The target is the bacterial protein archease: MKKYEIFDHTADMGVRVFGRTVEEVFVNAAYALFDQWTDLRKVRKQISQEISIRGSDREDLLIRWLGELLFLGESRGFLFKEFTIRRLDSTSLRAIARGEIFDPSRHSFKTEIKAVTYHQVEVKEVDGKWEGRVIFDI

The starting binder is a nanobody (VHH) of 118 residues: QVQLQESGGGLVQAGGSLRLSCAASGTIKDIRYSGWYRQAPGKERELVAGIFPSGYIVYADSVKSRFTISRDNAKNTVYLQMNSLKPEDTAVYYCAAGLRSSVGNAYWGQGTQVTVSS

Predicted complex (target, then binder):
Amino acid sequence: MKKYEIFDHTADMGVRVFGRTVEEVFVNAAYALFDQWTDLRKVRKQISQEISIRGSDREDLLIRWLGELLFLGESRGFLFKEFTIRRLDSTSLRAIARGEIFDPSRHSFKTEIKAVTYHQVEVKEVDGKWEGRVIFDI
Amino acid sequence: QVQLQESGGGLVQAGGSLRLSCAASGTIKDIRYSGWYRQAPGKERELVAGIFPSGYIVYADSVKSRFTISRDNAKNTVYLQMNSLKPEDTAVYYCAAGLRSSVGNAYWGQGTQVTVSS
């Protein structure tokens, strides 16, 4: 089962995310974010960052989750490649993100992502599995 | 399109201090990350200190508490204050800059020699 696929959305980037559980959708959405941003083959798992998020519903949580990860990347140079959900309910998320601090001698960036948008965000169950949809502003 | 110019290197006795400067020109409003790296003969280039957009700072363990990175946005200049210098700090010091969220491509200065004599 593929983790995600890209679809065109005007000047933005659309991402459809797949998972067997809603937790897996959140994991695979985070993976998609960083997989567009950098070459994950060059990212090592040297640090861990604990993340706690509250939101009003699953869609809000998804956007806030991806927004926090983007913020950490932009503001503190974190490049994450692996994600573990510790707890996820309809209004809260606790997770661990693993990766390393950006190093210009080893890392380069592919697609710049300016923002994670609420536009057309969706998290739904389909035939016993889960799907997500997120639009990235590029 | 970013150009980086290092200055402030030289010869100094152990225990002394130097301040390195890295002046940026060109499309500088896109710079998000700035950092100092060093390379001693026969060694790989290593991080010394880096500063991110939030003001978040990282230091190599070997220079922690002795070196301070700072940024003057009005002058588009990043500094490395190096105190309590040791012979093992001898290296060519390079300034690096990354653009926007992170580096698409890093820009590097040409380097400035720091030599610490015992």

The site comprises target residues Gly73 to Arg76 in a helix, the adjoining Gly77, and the loop stretches Ile101 to Ser105 and Phe109 to Glu112. Residues are numbered sequentially along each chain, without an antibody scheme. All structures and rankings are computed, and none has been checked by experiment. The starting nanobody, which cannot be placed reliably on the target, serves as the first lead.

Trial 1 changes Val103 to Phe in CDR3, and the ranking stays about the same. The new ring lies against target Phe109, but this aromatic contact brings no clear advantage, so the starting design remains the current lead.

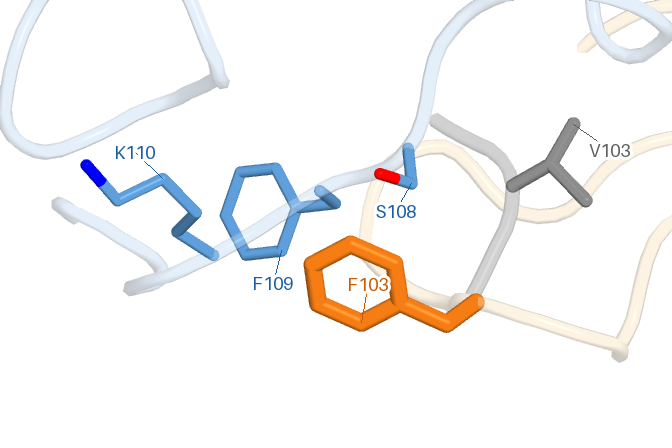
Val103 to Phe near target Ser108, Phe109 and Lys110, with the old binder laid onto the new pose, the old side chain gray, the new one orange and target residues blue. Here and below, any dashes link polar atoms that lie close in one sampled model; only those that persist from model to model count as bonds in the text.

In trial 2, Tyr56 to Ser in CDR2 ranks worse, and Tyr56 stays. Losing a broad aromatic surface may be the cost, but neither design has a dependable pose from which to read contacts.

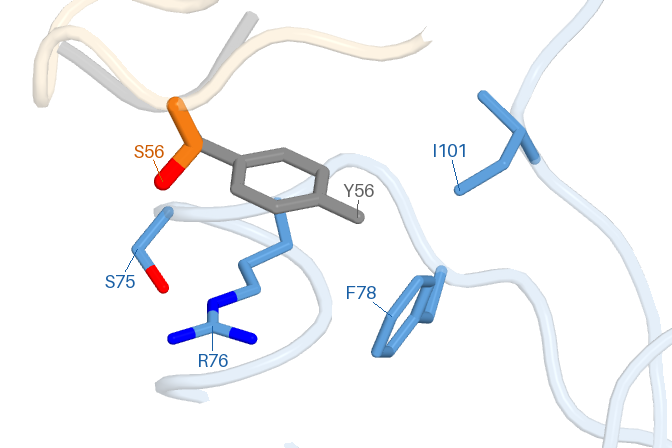
Tyr56 to Ser, with target Ser75, Arg76, Phe78 and Ile101.

Trial 3 changes Arg32 to Tyr in CDR1, and predicted affinity rises. Whereas the arginine design has no settled placement, the tyrosine forms a hydrogen bond to the backbone of target Gly73 and rests against target Glu74, Phe102 and Phe109. Tyrosine plausibly suits this spot because it combines a flat ring for the two phenylalanines with a polar hydroxyl, letting one residue engage both helix and loop. This variant becomes the current lead.

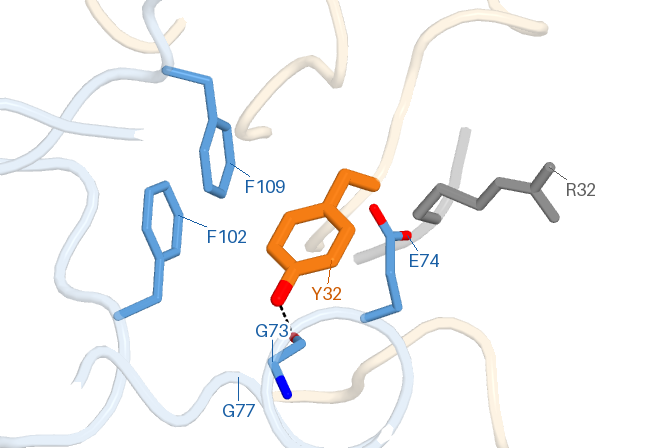
Arg32 to Tyr, with target Gly73, Glu74, Phe102 and Phe109.

With Leu99 to Trp in CDR3, trial 4 ranks worse. The leucine only grazes target Phe109, and the much larger tryptophan does no more. The contacts do not explain the decline, though the added bulk may be awkward for the loop. Leu99 is retained.

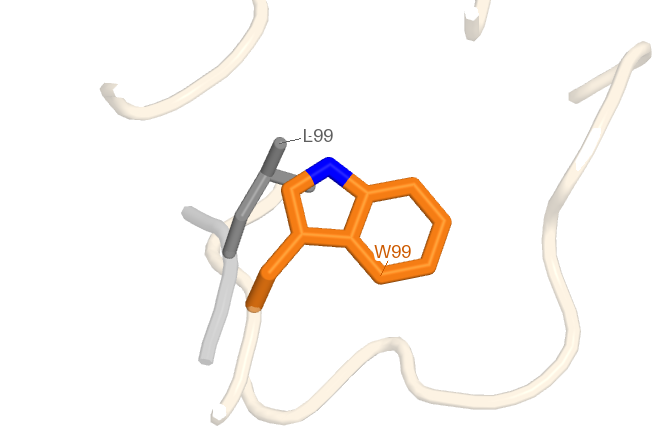
Leu99 to Trp, with no target residue close enough to be drawn.

Trial 5 combines Val58 to Ile in CDR2 with Gly98 to Thr and Val103 to Pro in CDR3, and the design ranks better. Ile58 sits against target Ile101, which the shorter valine scarcely reaches. Thr98 meets target Phe102 and Phe109, where glycine only brushes Phe102. Pro103, like the valine it replaces, has just a marginal contact with target Phe109. Fuller packing at binder positions 58 and 98 is a reasonable explanation, but no single change can be credited. All three are carried forward.

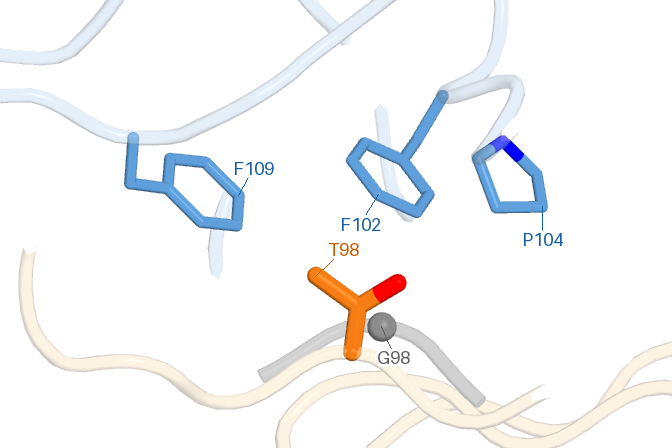
Gly98 to Thr, with target Phe102, Pro104 and Phe109.

Ala106 to Thr in CDR3 is the change in trial 6, and predicted affinity rises. Alanine hardly reaches target Pro104, whereas threonine packs against it, and the binder's framework residue Trp108 now does so too. Binder Ser102 loses its contact with target Lys110. Better coverage of the nonpolar proline ring appears to outweigh that loss, and Thr106 joins the current lead.

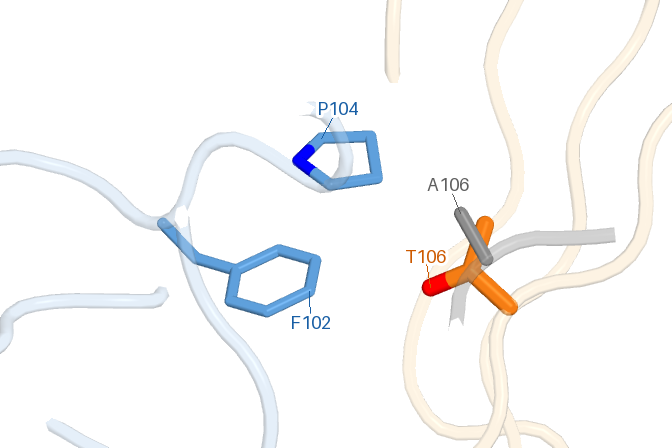
Ala106 to Thr, with target Phe102 and Pro104.

Trial 7 changes Tyr32 to Val in CDR1, Ser54 to Asn in CDR2 and Gly104 to Pro in CDR3, and predicted affinity falls sharply. In the current lead, Tyr32 spans the target's helix and loop, Ser54 hydrogen bonds to the backbone of target Ser75, and Gly104 shares a backbone-to-backbone hydrogen bond with target Phe109. The variant alters all these residues and can no longer be placed with confidence. Their separate effects cannot be read from this trial, and none of the changes is kept.

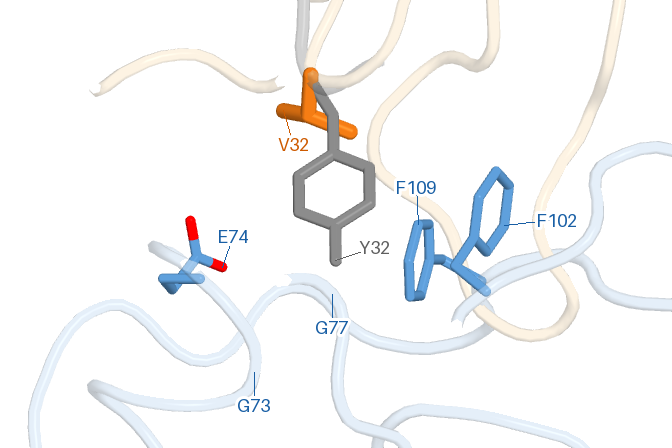
Tyr32 to Val, with the variant laid onto the earlier design's pose beside target Gly73, Glu74, Phe102 and Phe109.

In trial 8, Thr98 to Ile in CDR3 ranks far worse. Threonine fits against target Phe102 and Phe109, but with isoleucine no reliable pose emerges. A more hydrophobic residue might seem suited to two aromatic rings, yet both glycine and threonine permit a pose here. The space may be too tight for isoleucine, or the threonine hydroxyl may help shape the loop. Thr98 stays.

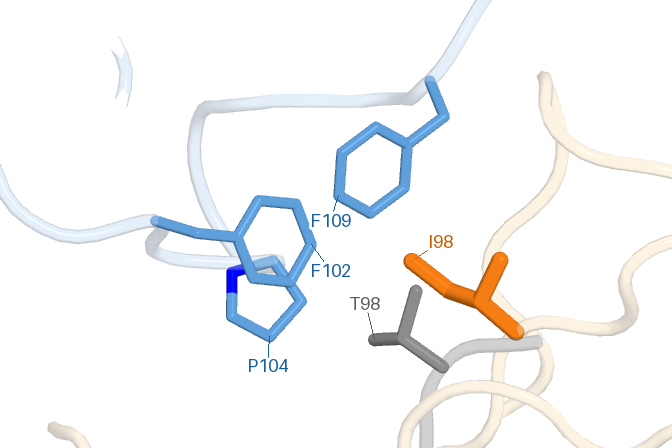
Thr98 to Ile, with target Phe102, Pro104 and Phe109.

Trial 9 changes Tyr32 to Thr in CDR1, and predicted affinity falls steeply. The binder's placement becomes uncertain, this time through a change at position 32 alone. Threonine retains a hydroxyl, but is probably too short to reach the backbone of target Gly73 while covering target Phe102 and Phe109. The current lead keeps its tyrosine.

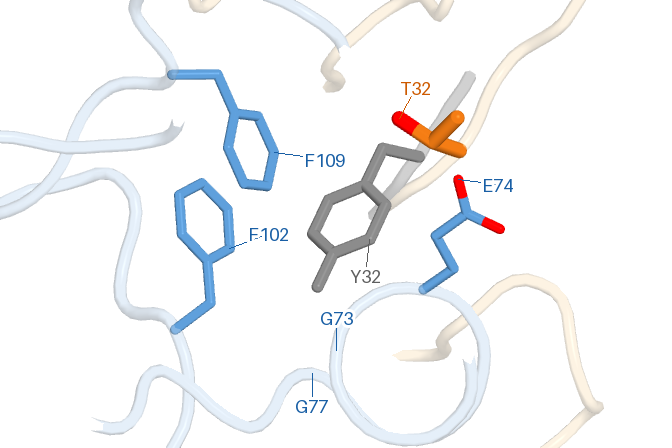
Tyr32 to Thr, with target Gly73, Glu74, Phe102 and Phe109.

Phe52 to Leu and Pro53 to Tyr in CDR2 accompany Arg100 to Gln in CDR3 in trial 10, which ranks far worse. In the current lead, Phe52 lies across target Arg76, Gly77, Ile101 and Phe102, Pro53 skims target Glu74 and Ser75, and Arg100 forms a salt bridge with target Glu74. The variant has no trustworthy pose. The lost aromatic ring, the added bulk beside the helix and the missing positive charge could each contribute, and all three changes are discarded.

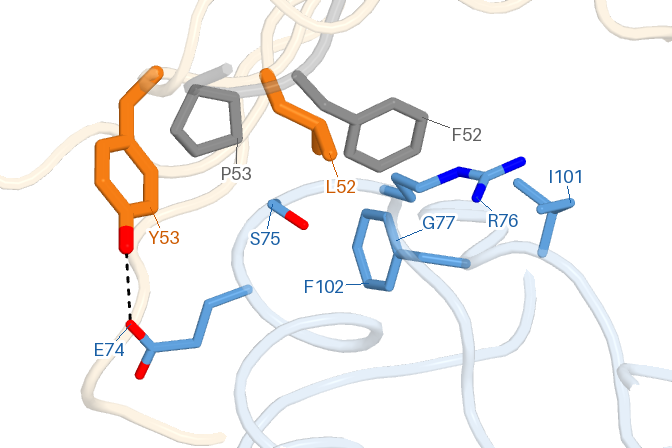
Phe52 to Leu and Pro53 to Tyr, with target Glu74 to Gly77, Ile101 and Phe102.

In trial 11, Ser101 to Gly in CDR3 ranks better. The serine has no lasting contact with the target, while glycine lightly touches target Lys110, Thr111 and Glu112. Elsewhere, binder Ser102 gains a hydrogen bond to the backbone of target Glu112, and binder Trp108 gains contact with target Ser105. The benefit may therefore come from a small resettling of the loop. Gly101 is carried forward.

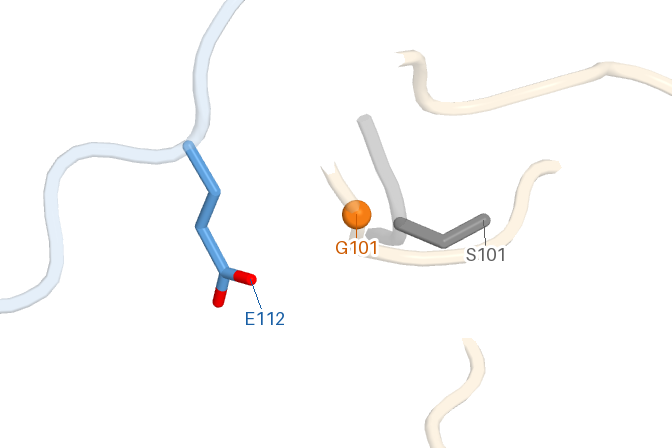
Ser101 to Gly, with target Glu112.

Trial 12 combines Ile31 to Val in CDR1 with Leu99 to Trp and Gly104 to Pro in CDR3, and predicted affinity falls a long way. Binder positions 31 and 99 make no persistent target contact before or after. Proline, which lacks a backbone NH, packs against target Phe109 in place of the glycine's backbone hydrogen bond. Binder Ser102 also loses its bond to target Glu112, and binder Trp108 its contact with target Ser105. Trp99 is a suspect because it ranks worse on its own in trial 4, but its share here is unknown. The current lead is unchanged.

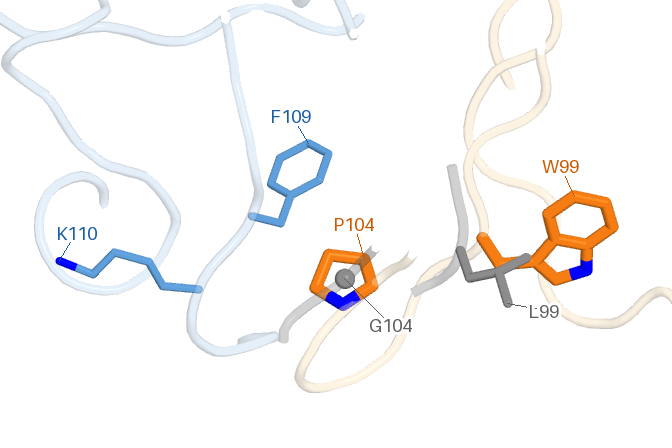
Gly104 to Pro and Leu99 to Trp, with target Phe109 and Lys110.

Trial 13 combines Ile31 to Val in CDR1, Pro53 to Gly in CDR2 and Gly104 to Pro in CDR3, and predicted affinity rises. Binder position 31 still has no stable target contact, and Gly53 gives up the proline's faint touch on target Glu74. Binder Pro104 now rests on both Phe109 and Thr111 of the target, although the glycine's hydrogen bond and that of binder Ser102 are again lost. Those bonds thus seem dispensable in this setting. The variant differs from that of trial 12 only in having Leu99 and Gly53, so either or both may account for the contrast. All three changes enter the current lead, with none singled out as the cause.

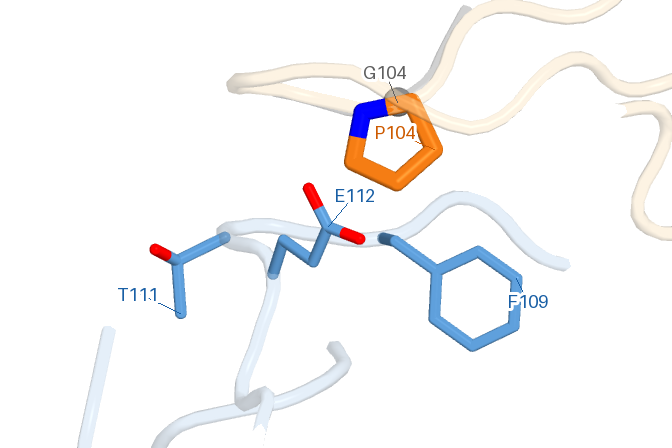
Gly104 to Pro, with target Phe109, Thr111 and Glu112.

With Tyr56 to Phe in CDR2, trial 14 leaves predicted affinity essentially level. Either ring lies against target Arg76, and binder Ile58 regains its packing with target Ile101 to no clear benefit. Taken with the worse ranking of serine in trial 2, this suggests that the ring matters more than the hydroxyl. Tyr56 remains.

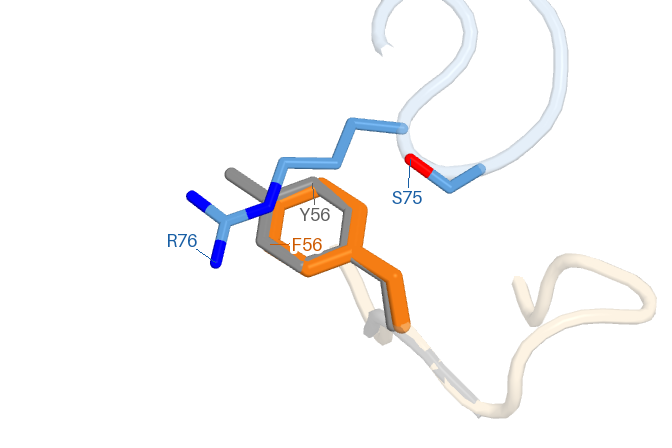
Tyr56 to Phe, with target Ser75 and Arg76.

In trial 15, Tyr32 to Gly in CDR1 ranks far worse. Glycine keeps neither the hydrogen bond to target Gly73 nor the packing with target Glu74, Phe102 and Phe109. The effect also spreads, as binder Phe52 loses contact with target Phe102 and binder Pro104 with target Thr111. Tyr32 appears to help seat the other two CDRs, and it is retained.

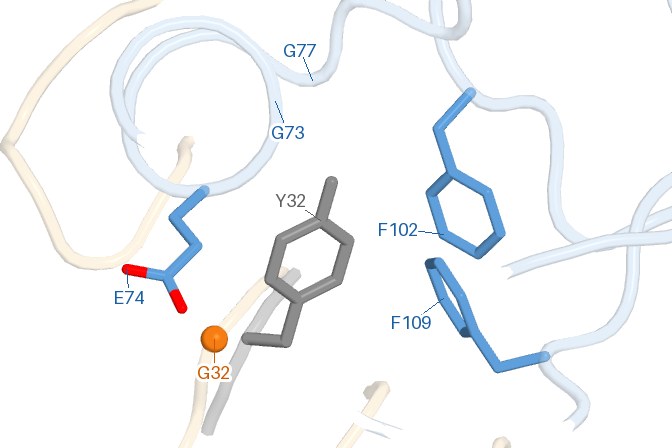
Tyr32 to Gly, with target Gly73, Glu74, Phe102 and Phe109.

Trial 16 changes Gly101 to Thr in CDR3, and the ranking holds about steady. Both residues just brush target Glu112, and binder Pro104 loses its packing with target Thr111. Because threonine is tolerated, the gain in trial 11 is hard to ascribe simply to glycine's small size or flexibility. The current lead keeps Gly101.

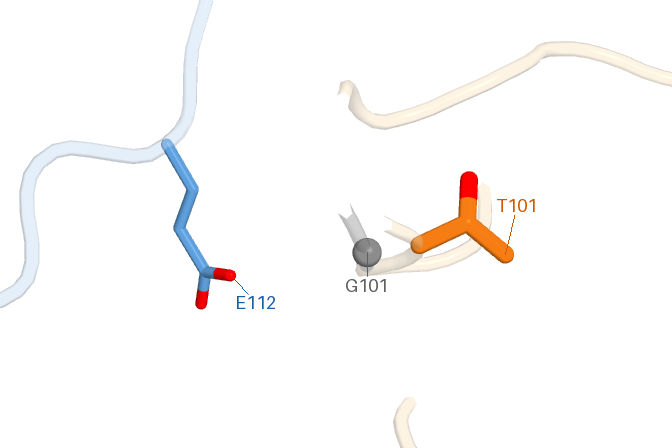
Gly101 to Thr, with target Glu112.

The best design overall is that of trial 13: QVQLQESGGGLVQAGGSLRLSCAASGTIKDVYYSGWYRQAPGKERELVAGIFGSGYIIYADSVKSRFTISRDNAKNTVYLQMNSLKPEDTAVYYCAATLRGSPPNTYWGQGTQVTVSS

It ranks far better than the start and has a confidently predicted interface. It carries Ile31 to Val, Arg32 to Tyr, Pro53 to Gly, Val58 to Ile, Gly98 to Thr, Ser101 to Gly, Val103 to Pro, Gly104 to Pro and Ala106 to Thr.

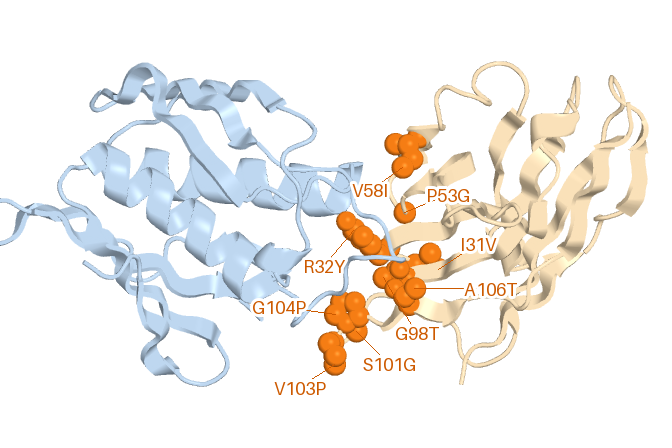
The whole final complex, with the target pale blue, the binder pale orange and the side chains that differ from the start as orange spheres.

The predictions favor a binder that covers target Phe102 and Phe109 while also holding the neighboring helix. The clearest preference is for tyrosine at binder position 32, which meets both rings and bonds to the backbone of target Gly73. Against the same rings, binder position 98 is suited by a compact threonine. Along the helix, the favored design places aromatic Phe52 and Tyr56 against target Arg76, a small polar Ser54 at target Ser75 and a positive Arg100 opposite target Glu74. Phenylalanine serves about equally at binder position 56, while positions 52, 54 and 100 are tested only in combinations. Target Pro104 is covered by binder Tyr33, Tyr37, Thr106 and Trp108, with threonine preferred to alanine at 106, and the binder's own Pro104 adds nonpolar contact with target Phe109 and Thr111.

The predictions disfavor arginine or a small residue at binder position 32, serine at 56, isoleucine at 98 and tryptophan at 99. Added hydrophobic bulk is not enough by itself, and the larger side chains that are favored are those that close a gap with the target.